Designing a minibinder against sirohydrochlorin cobaltochelatase

A glutamine sitting just ahead of a proline marked one end of our site on bacterial sirohydrochlorin cobaltochelatase. From there ran a helical face that mixed polar side chains with alanine, leucine and methionine. We approached it with a three-helix minibinder of 65 residues. All structures and effects on binding came from computation, and none was tested experimentally.

The target sequence was: MDDAANHSPDRAGLILLAHGSRDPLWRQPIEAVHQLVQAMQPGLPCMCAYLDACAPDLPAAAQSLIAQGVKHLIVLPLFLGTGKHAREDIPRLLDELRRQHPGCQFDLQTAAGENPRVTSLLAQLAIEAAAGTEALKHTDFK

The starting binder was: SKELVELLRNIRSKYSRRFQKLREEYKEAGKLNSEEYWSKMDDLAVEMMEEVKDNDLWEYLSALQ

Predicted starting complex, target first:
Amino acid sequence: MDDAANHSPDRAGLILLAHGSRDPLWRQPIEAVHQLVQAMQPGLPCMCAYLDACAPDLPAAAQSLIAQGVKHLIVLPLFLGTGKHAREDIPRLLDELRRQHPGCQFDLQTAAGENPRVTSLLAQLAIEAAAGTEALKHTDFK
Amino acid sequence: SKELVELLRNIRSKYSRRFQKLREEYKEAGKLNSEEYWSKMDDLAVEMMEEVKDNDLWEYLSALQ
Repeated sequence: MDDAANHSPDRAGLILLAHGSRDPLWRQPIEAVHQLVQAMQPGLPCMCAYLDACAPDLPAAAQSLIAQGVKHLIVLPLFLGTGKHAREDIPRLLDELRRQHPGCQFDLQTAAGENPRVTSLLAQLAIEAAAGTEALKHTDFK
Repeated sequence: SKELVELLRNIRSKYSRRFQKLREEYKEAGKLNSEEYWSKMDDLAVEMMEEVKDNDLWEYLSALQ
């Protein structure tokens, strides 16, 4: 039996998966993560992919990375919340991709928003915003 | 514009070299992927993104390959 479930000795690639929007500015935070990954790990093949409304979609991104020689695709959803639609549709889409690309392993990661480090950072940002509000109120007393 | 995308590319190249130096330092120290390593990486990543925003390049991130 092929022990593909837990081991990938081959070249890995990364897909940053997001919902997408017709608004071109919507995706800029997603593309910022992409550019940081590329700056931090230039040798890691990495693409953004969008579920709807803008290119590339997940199948197109997967095909592009596989053409570069990737044999293990790690899919990281850049979601704060994971809706029932996304929890069901993404696994179904990945099952189809596995059938189309039997030589490539696809590993779906837990959504980024469910990572405790992300939760902590967002809480910190919220507190900093409240502190900045207090600084403005103090300045206004002058 | 093509000039702004090139500036963004230059920023990315500059930070890529800085990330690589940091990675090699922590790898040699046996601390790769430690909490300290990621704290330093986070500081540098914030610096890069602040430089992107300070140069009004945020909207060009999707144009960069």

That glutamine was the target's Q28, and it met W58, L61 and S62 on the binder's third helix. The binder's second helix laid A45, M48 and M49 against target L36, and M41 against target M40. From the first helix, R12 hydrogen-bonded to target Q35, while S16 and F19 met target A39. Each mutant was built from, and compared with, the best design so far, which we called the template.

1. The predicted effect of Y60F with Q65Y was weaker binding. Binder position 60 only grazed target Q28 with either ring. At the binder's C-terminus, Q65 had brushed target Q38, whereas tyrosine lay against target R27 and E31 and hydrogen-bonded to E31. Although other contacts also formed, binder L61 and L64 stopped packing against target Q35, so accommodating the bulky tyrosine may have shifted the third helix. We kept the template.

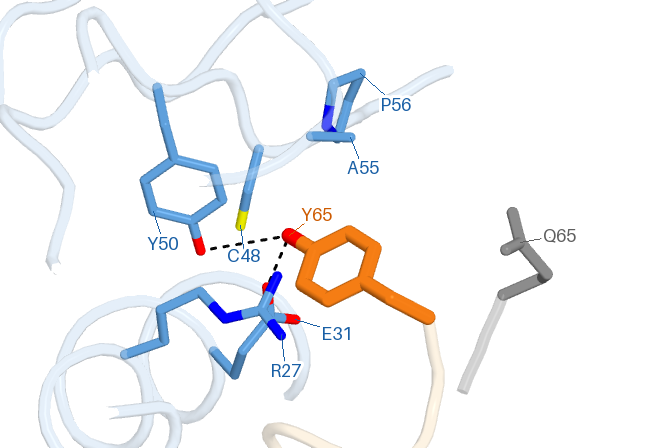
Q65Y near target R27 and E31, with the old binder laid onto the new pose, the old side chain in gray, the new one in orange and target residues in blue. In every panel, a dashed line is a polar contact in that particular model; the discussion ignores those that don't recur across predictions.

2. With E59A and L64F in the third helix, predicted affinity fell. Binder position 59 had little contact before or after. Binder L64, however, had rested on target Q35 and shared a backbone hydrogen bond with it, and phenylalanine hardly reached that residue. Binder L61 and S62 also lost their hydrogen bonds to target Q28, a plausible reason for the decline. Neither substitution was retained.

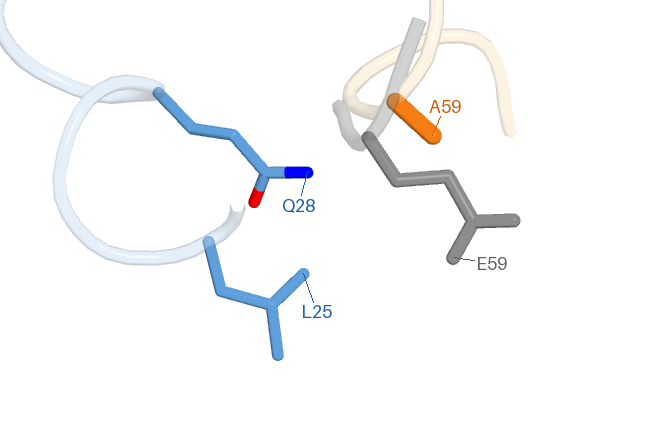
E59A beside target L25 and Q28.

3. Modeling suggested that, upon E59D and Y60F, the binder retained about the same affinity. The shorter aspartate kept the negative charge and settled against target L25, which glutamate had only skimmed. Binder F60 stayed at the fringe of target Q28. The template stood, and this tolerance of Y60F made Q65Y the likelier culprit in the first mutant.

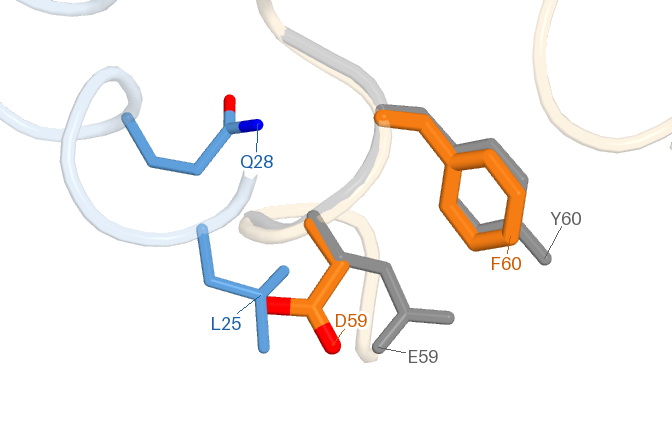
E59D and Y60F with target L25 and Q28.

4. Should the binder carry R12K and D42L, the prediction was that its affinity would rise. On the first helix, arginine had hydrogen-bonded to target Q35, while lysine reached both Q35 and Q38, whose amide oxygens are natural acceptors for its amino group. Binder position 42 made no lasting contact either way. Elsewhere, binder E59 gained a backbone hydrogen bond to target Q28, and binder S16 lost its bond to the backbone of target A39. Lysine offered the more direct explanation, though the substitutions were not separated. This mutant became the template.

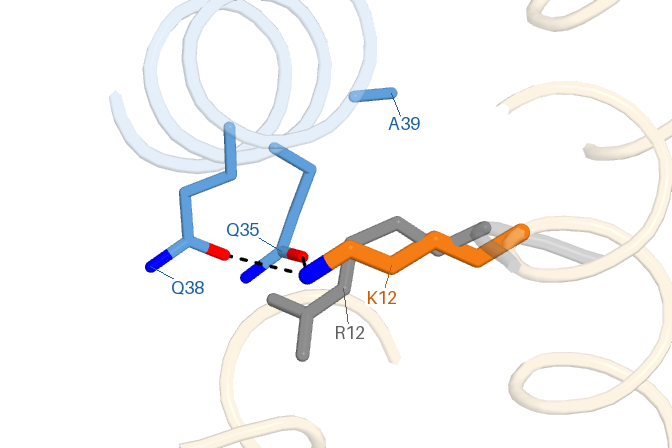
R12K facing target Q35, Q38 and A39.

5. For K12P with A45L, predicted affinity was severely compromised. No reliable bound arrangement emerged, so there were no new contacts to read. Proline could not offer lysine's hydrogen bonds to target Q35 and Q38, and it tends to break helices. Leucine added bulk where binder A45 had fitted against target L36 and M40. Either could have been responsible, and we dropped both.

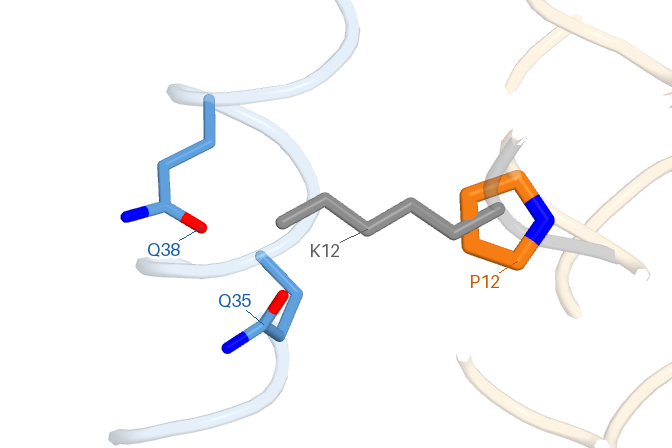
K12P near target Q35 and Q38, with the mutant laid onto the earlier design's pose.

6. As a variant of the template, A45V with M48L was expected to be a far weaker binder. Again the model could not place it with confidence. Both substitutions lay on the second helix, where A45 had touched target L36 and M40, and M48 had lightly met L36 and A39. The chemistry stayed hydrophobic, so the trouble may have been the shape of the branched side chains. The template was unchanged.

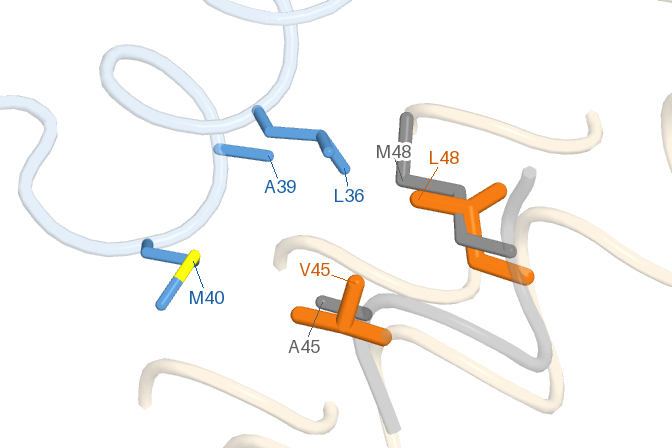
A45V and M48L opposite target L36, A39 and M40.

7. The modeled effect of M49R with Y60K was much weaker binding, with no dependable position predicted on the target. Binder M49 had covered target A32 and L36, a nonpolar patch with nothing to compensate an arginine's charge. Binder Y60 had been peripheral, which pointed toward M49R, although losing the aromatic ring could also have mattered. We set the pair aside.

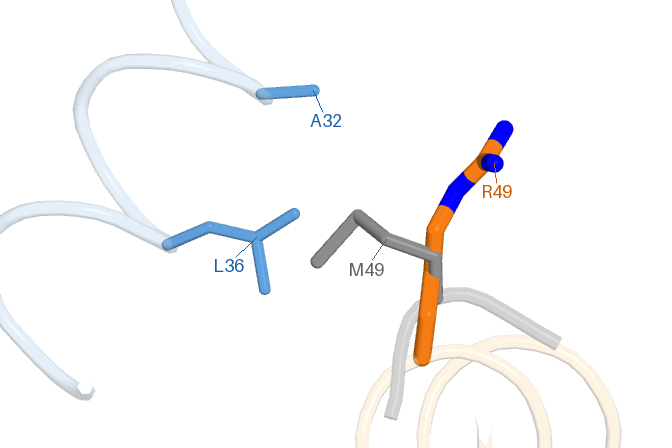
M49R opposite target A32 and L36.

8. When the first helix was modified by S16T and F19A, computed affinity fell. Threonine packed against target A39 and P42, where the template's serine had only skimmed A39. Alanine, though, scarcely reached target A39 and M40, which the phenylalanine ring had covered, and binder A45 lost touch with M40 too. The lost nonpolar cover probably outweighed anything threonine added, and the template remained.

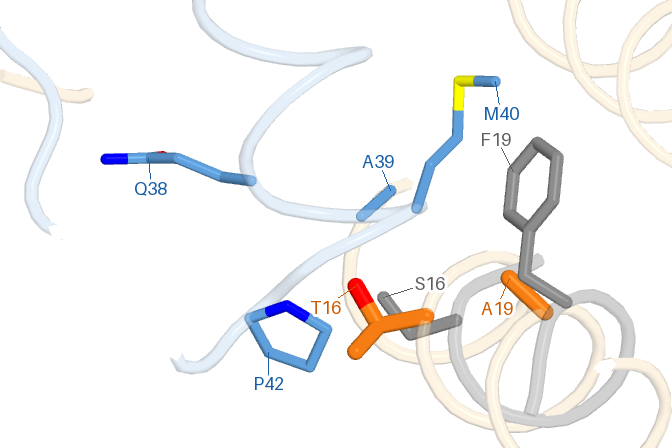
F19A and S16T near target Q38, A39, M40 and P42.

9. Modeling suggested that, upon S16T and Q65S, the binder gained affinity. Threonine, with its extra methyl group, again rested on target A39. At the binder's tail, glutamine had hovered near several polar residues, whereas the compact serine hydrogen-bonded to target E31 and H34. Binder A45 gave up its contact with target M40. Both substitutions went into the new template, and either could have helped. The result also pointed to F19A as the liability in the previous mutant.

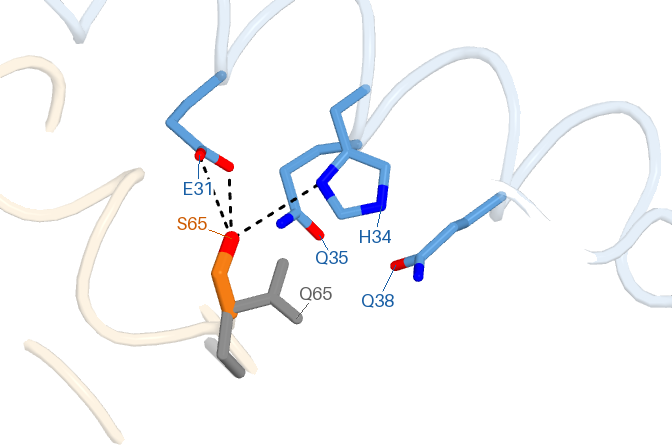
Q65S among target E31, H34, Q35 and Q38.

10. Were the binder to carry F19L and A45D, its affinity was expected to fall sharply. The model found no convincing complex. Leucine offered less surface than binder F19 had laid over target A39 and M40. Aspartate put a charge where binder A45 had faced target L36, and burying it against a hydrocarbon side chain would probably be costly. Neither was carried forward.

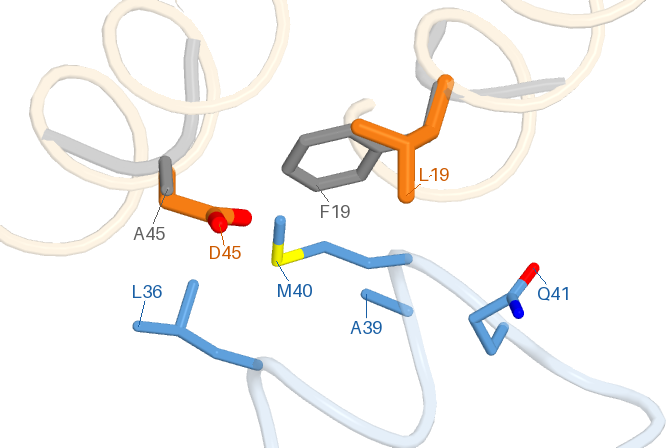
A45D and F19L near target L36, A39 and M40, with the mutant laid onto the earlier design's pose.

11. For L61F with S62V, predicted affinity was compromised. On the third helix, phenylalanine kept leucine's contact with target A32 and added Q35, while valine leaned on Q28 and A32. However, both positions lost their hydrogen bonds to target Q28, including the one from serine's hydroxyl. Binder K12 also let go of target Q38. The added packing apparently did not repay the polar losses, so we kept the template.

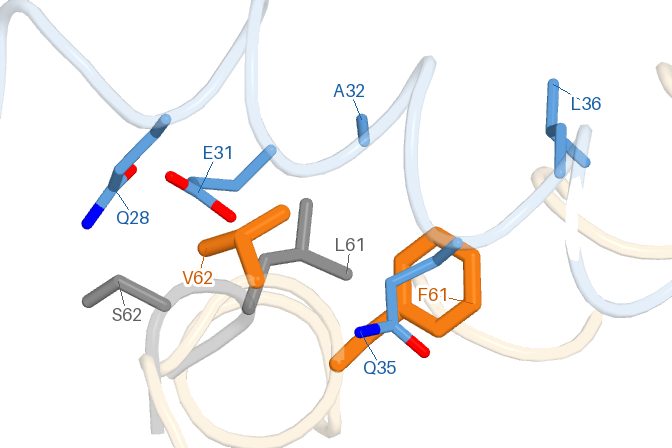
L61F and S62V along target Q28, E31, A32 and Q35.

12. The variant with M41L and A45H was modeled as a far weaker binder and had no trustworthy placement. In the template's second helix, M41 had met target M40, and A45 had met target L36. Histidine now joined leucine, valine and aspartate as replacements for A45 that accompanied the loss of a defined complex. Their varied chemistry suggested a shortage of room, though each came with another substitution. The template stayed.

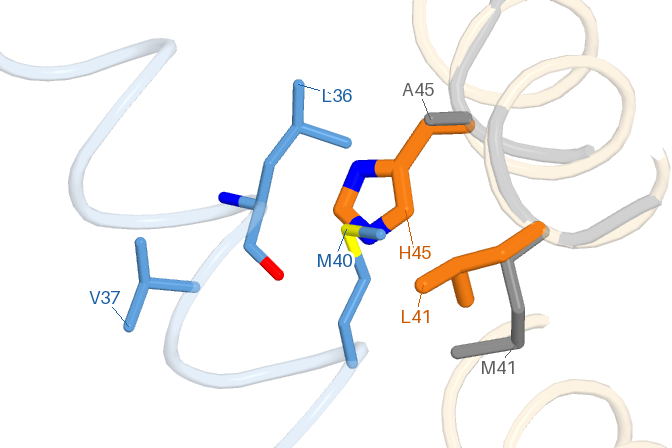
A45H and M41L near target L36, V37 and M40, with the mutant laid onto the earlier design's pose.

13. The expected effect of L61I with L64F was that binding weakened. Isoleucine spread across target Q28, E31, A32 and Q35 but lacked leucine's backbone hydrogen bond to Q28, to which binder W58 now bonded. Phenylalanine preserved the packing against target Q35. Farther off, binder K12, T16 and M49 lost packing against target Q38, A39 and A32, respectively. Reshaping the third helix may have loosened the other two, and we did not adopt the pair.

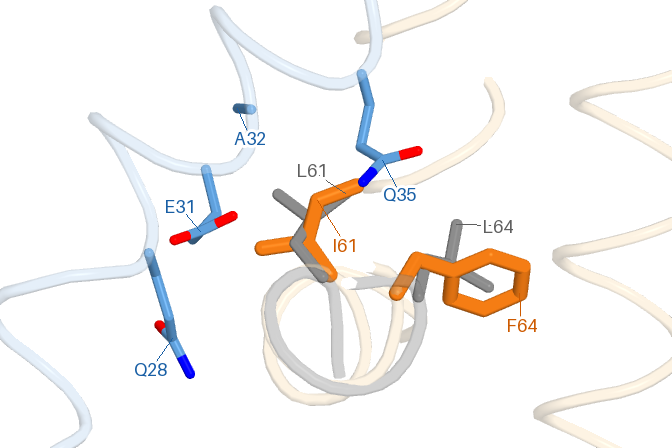
L61I and L64F beside target Q28, E31, A32 and Q35.

14. With M49H and E59V, predicted affinity dropped steeply. Histidine still touched target A32 and L36, but with a more polar, less pliable side chain than methionine. Valine packed against target Q28 without the backbone hydrogen bond that binder E59 had made. Binder L61 lost its bond to Q28 as well, and binder M48 and W58 came away from target L36 and P29. Together with the M49R mutant, this hinted that the patch preferred a nonpolar partner. We retained the template.

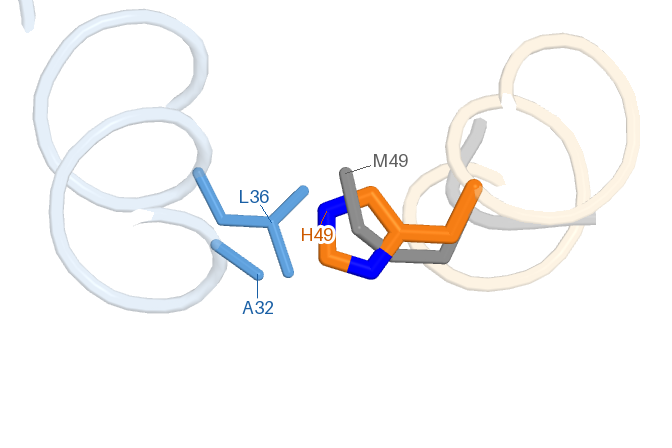
M49H against target A32 and L36.

15. Modeling suggested that, upon F19D and W58Y, the binder lost much of its affinity, and its position on the target became uncertain. Aspartate replaced the ring covering target A39 and M40 with a charge. Tyrosine offered a smaller ring than the tryptophan that had spanned target Q28, P29 and A32. Both ends of the interface were altered together, so blame could not be assigned, and both substitutions were discarded.

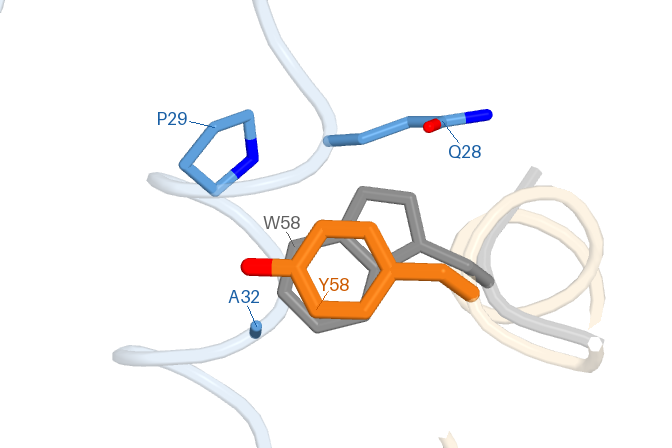
W58Y near target Q28, P29 and A32.

16. Should the binder carry F19L and E59Q, its affinity was predicted to fall a long way. Leucine still met target A39 and M40, while glutamine only brushed target L25 and Q28, without the backbone hydrogen bond to Q28. Binder M48 left target A39, and binder S65 lost its bond to target H34. These modest changes did not fully explain so large a decline. The template stood.

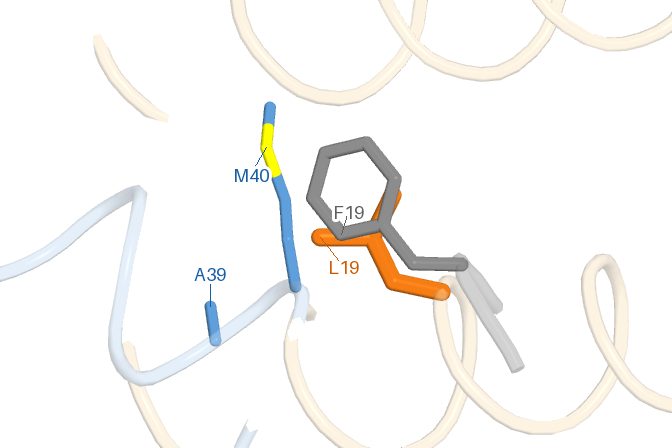
F19L against target A39 and M40.

17. For L61F with A63N, computed affinity was heavily compromised. Binder position 63 had no stable contact before or after. Phenylalanine again added packing against target Q35 and lost the backbone hydrogen bond to Q28, while binder K12 lost its packing against Q35 and its hold on Q38. New contacts from binder A45, W58 and S62 apparently did not compensate. Asparagine, a poorer helix former than alanine, may have added to the cost. We kept neither.

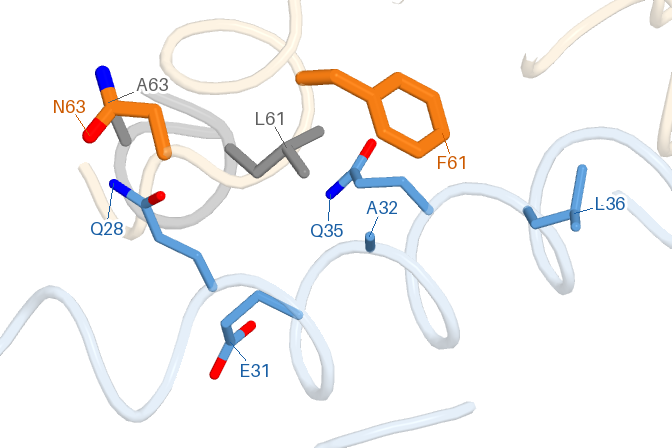
L61F and A63N with target Q28, E31, A32 and Q35.

18. As a variant of the template, K12R with L61F was predicted to be a weaker binder. Arginine hydrogen-bonded to target Q35 but missed Q38, as it had at the start. Phenylalanine touched target E31, A32 and Q35 and this time kept the backbone hydrogen bond to Q28, so losing that bond could not explain every L61F result. Binder M48, M49 and W58 lost packing against target L36, A32 and Q28, respectively, suggesting that the larger ring disturbed the surrounding fit. The template was kept.

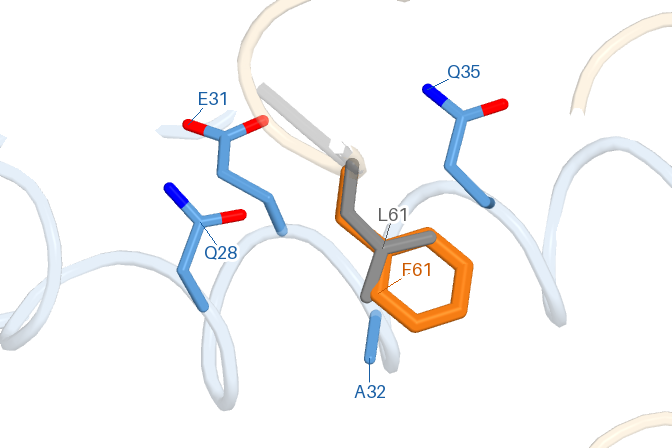
L61F near target Q28, E31, A32 and Q35.

The best design overall was the ninth mutant, which carried R12K, S16T, D42L and Q65S. It had a confidently modeled interface and was predicted to bind far better than the starting design.

Its sequence was: SKELVELLRNIKSKYTRRFQKLREEYKEAGKLNSEEYWSKMLDLAVEMMEEVKDNDLWEYLSALS

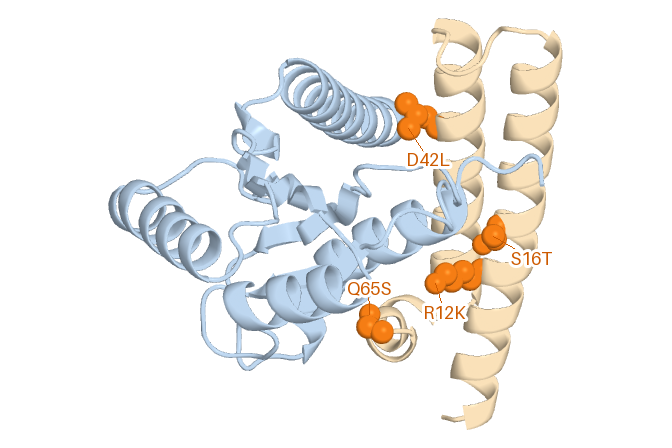
The whole final complex, with the target in pale blue, the binder in pale orange and the side chains that differ from the start as orange spheres.

So what did this target want? Because substitutions came in pairs, the preferences at single positions remained inferences. Over the target's nonpolar strip of A32, L36, A39 and M40, the predictions favored close hydrophobic cover from the binder: an aromatic ring at 19, threonine's methyl at 16, flexible methionines at 41, 48 and 49, and a small alanine at 45. Around target Q28, they favored the binder's broad W58, L61 and the hydroxyl of S62, with backbone hydrogen bonds involving binder positions 59, 61 and 62.

Along the target's polar edge, they favored binder K12 bridging Q35 and Q38, L64 resting on Q35, and a small serine at 65 bonding to E31 and H34. They argued against enlarging binder A45, shrinking F19, placing charge or polarity over the nonpolar strip, or putting new aromatic rings at binder positions 61, 64 and 65. Extra contacts at one position were a poor bargain when they came with a looser fit elsewhere along the target helix.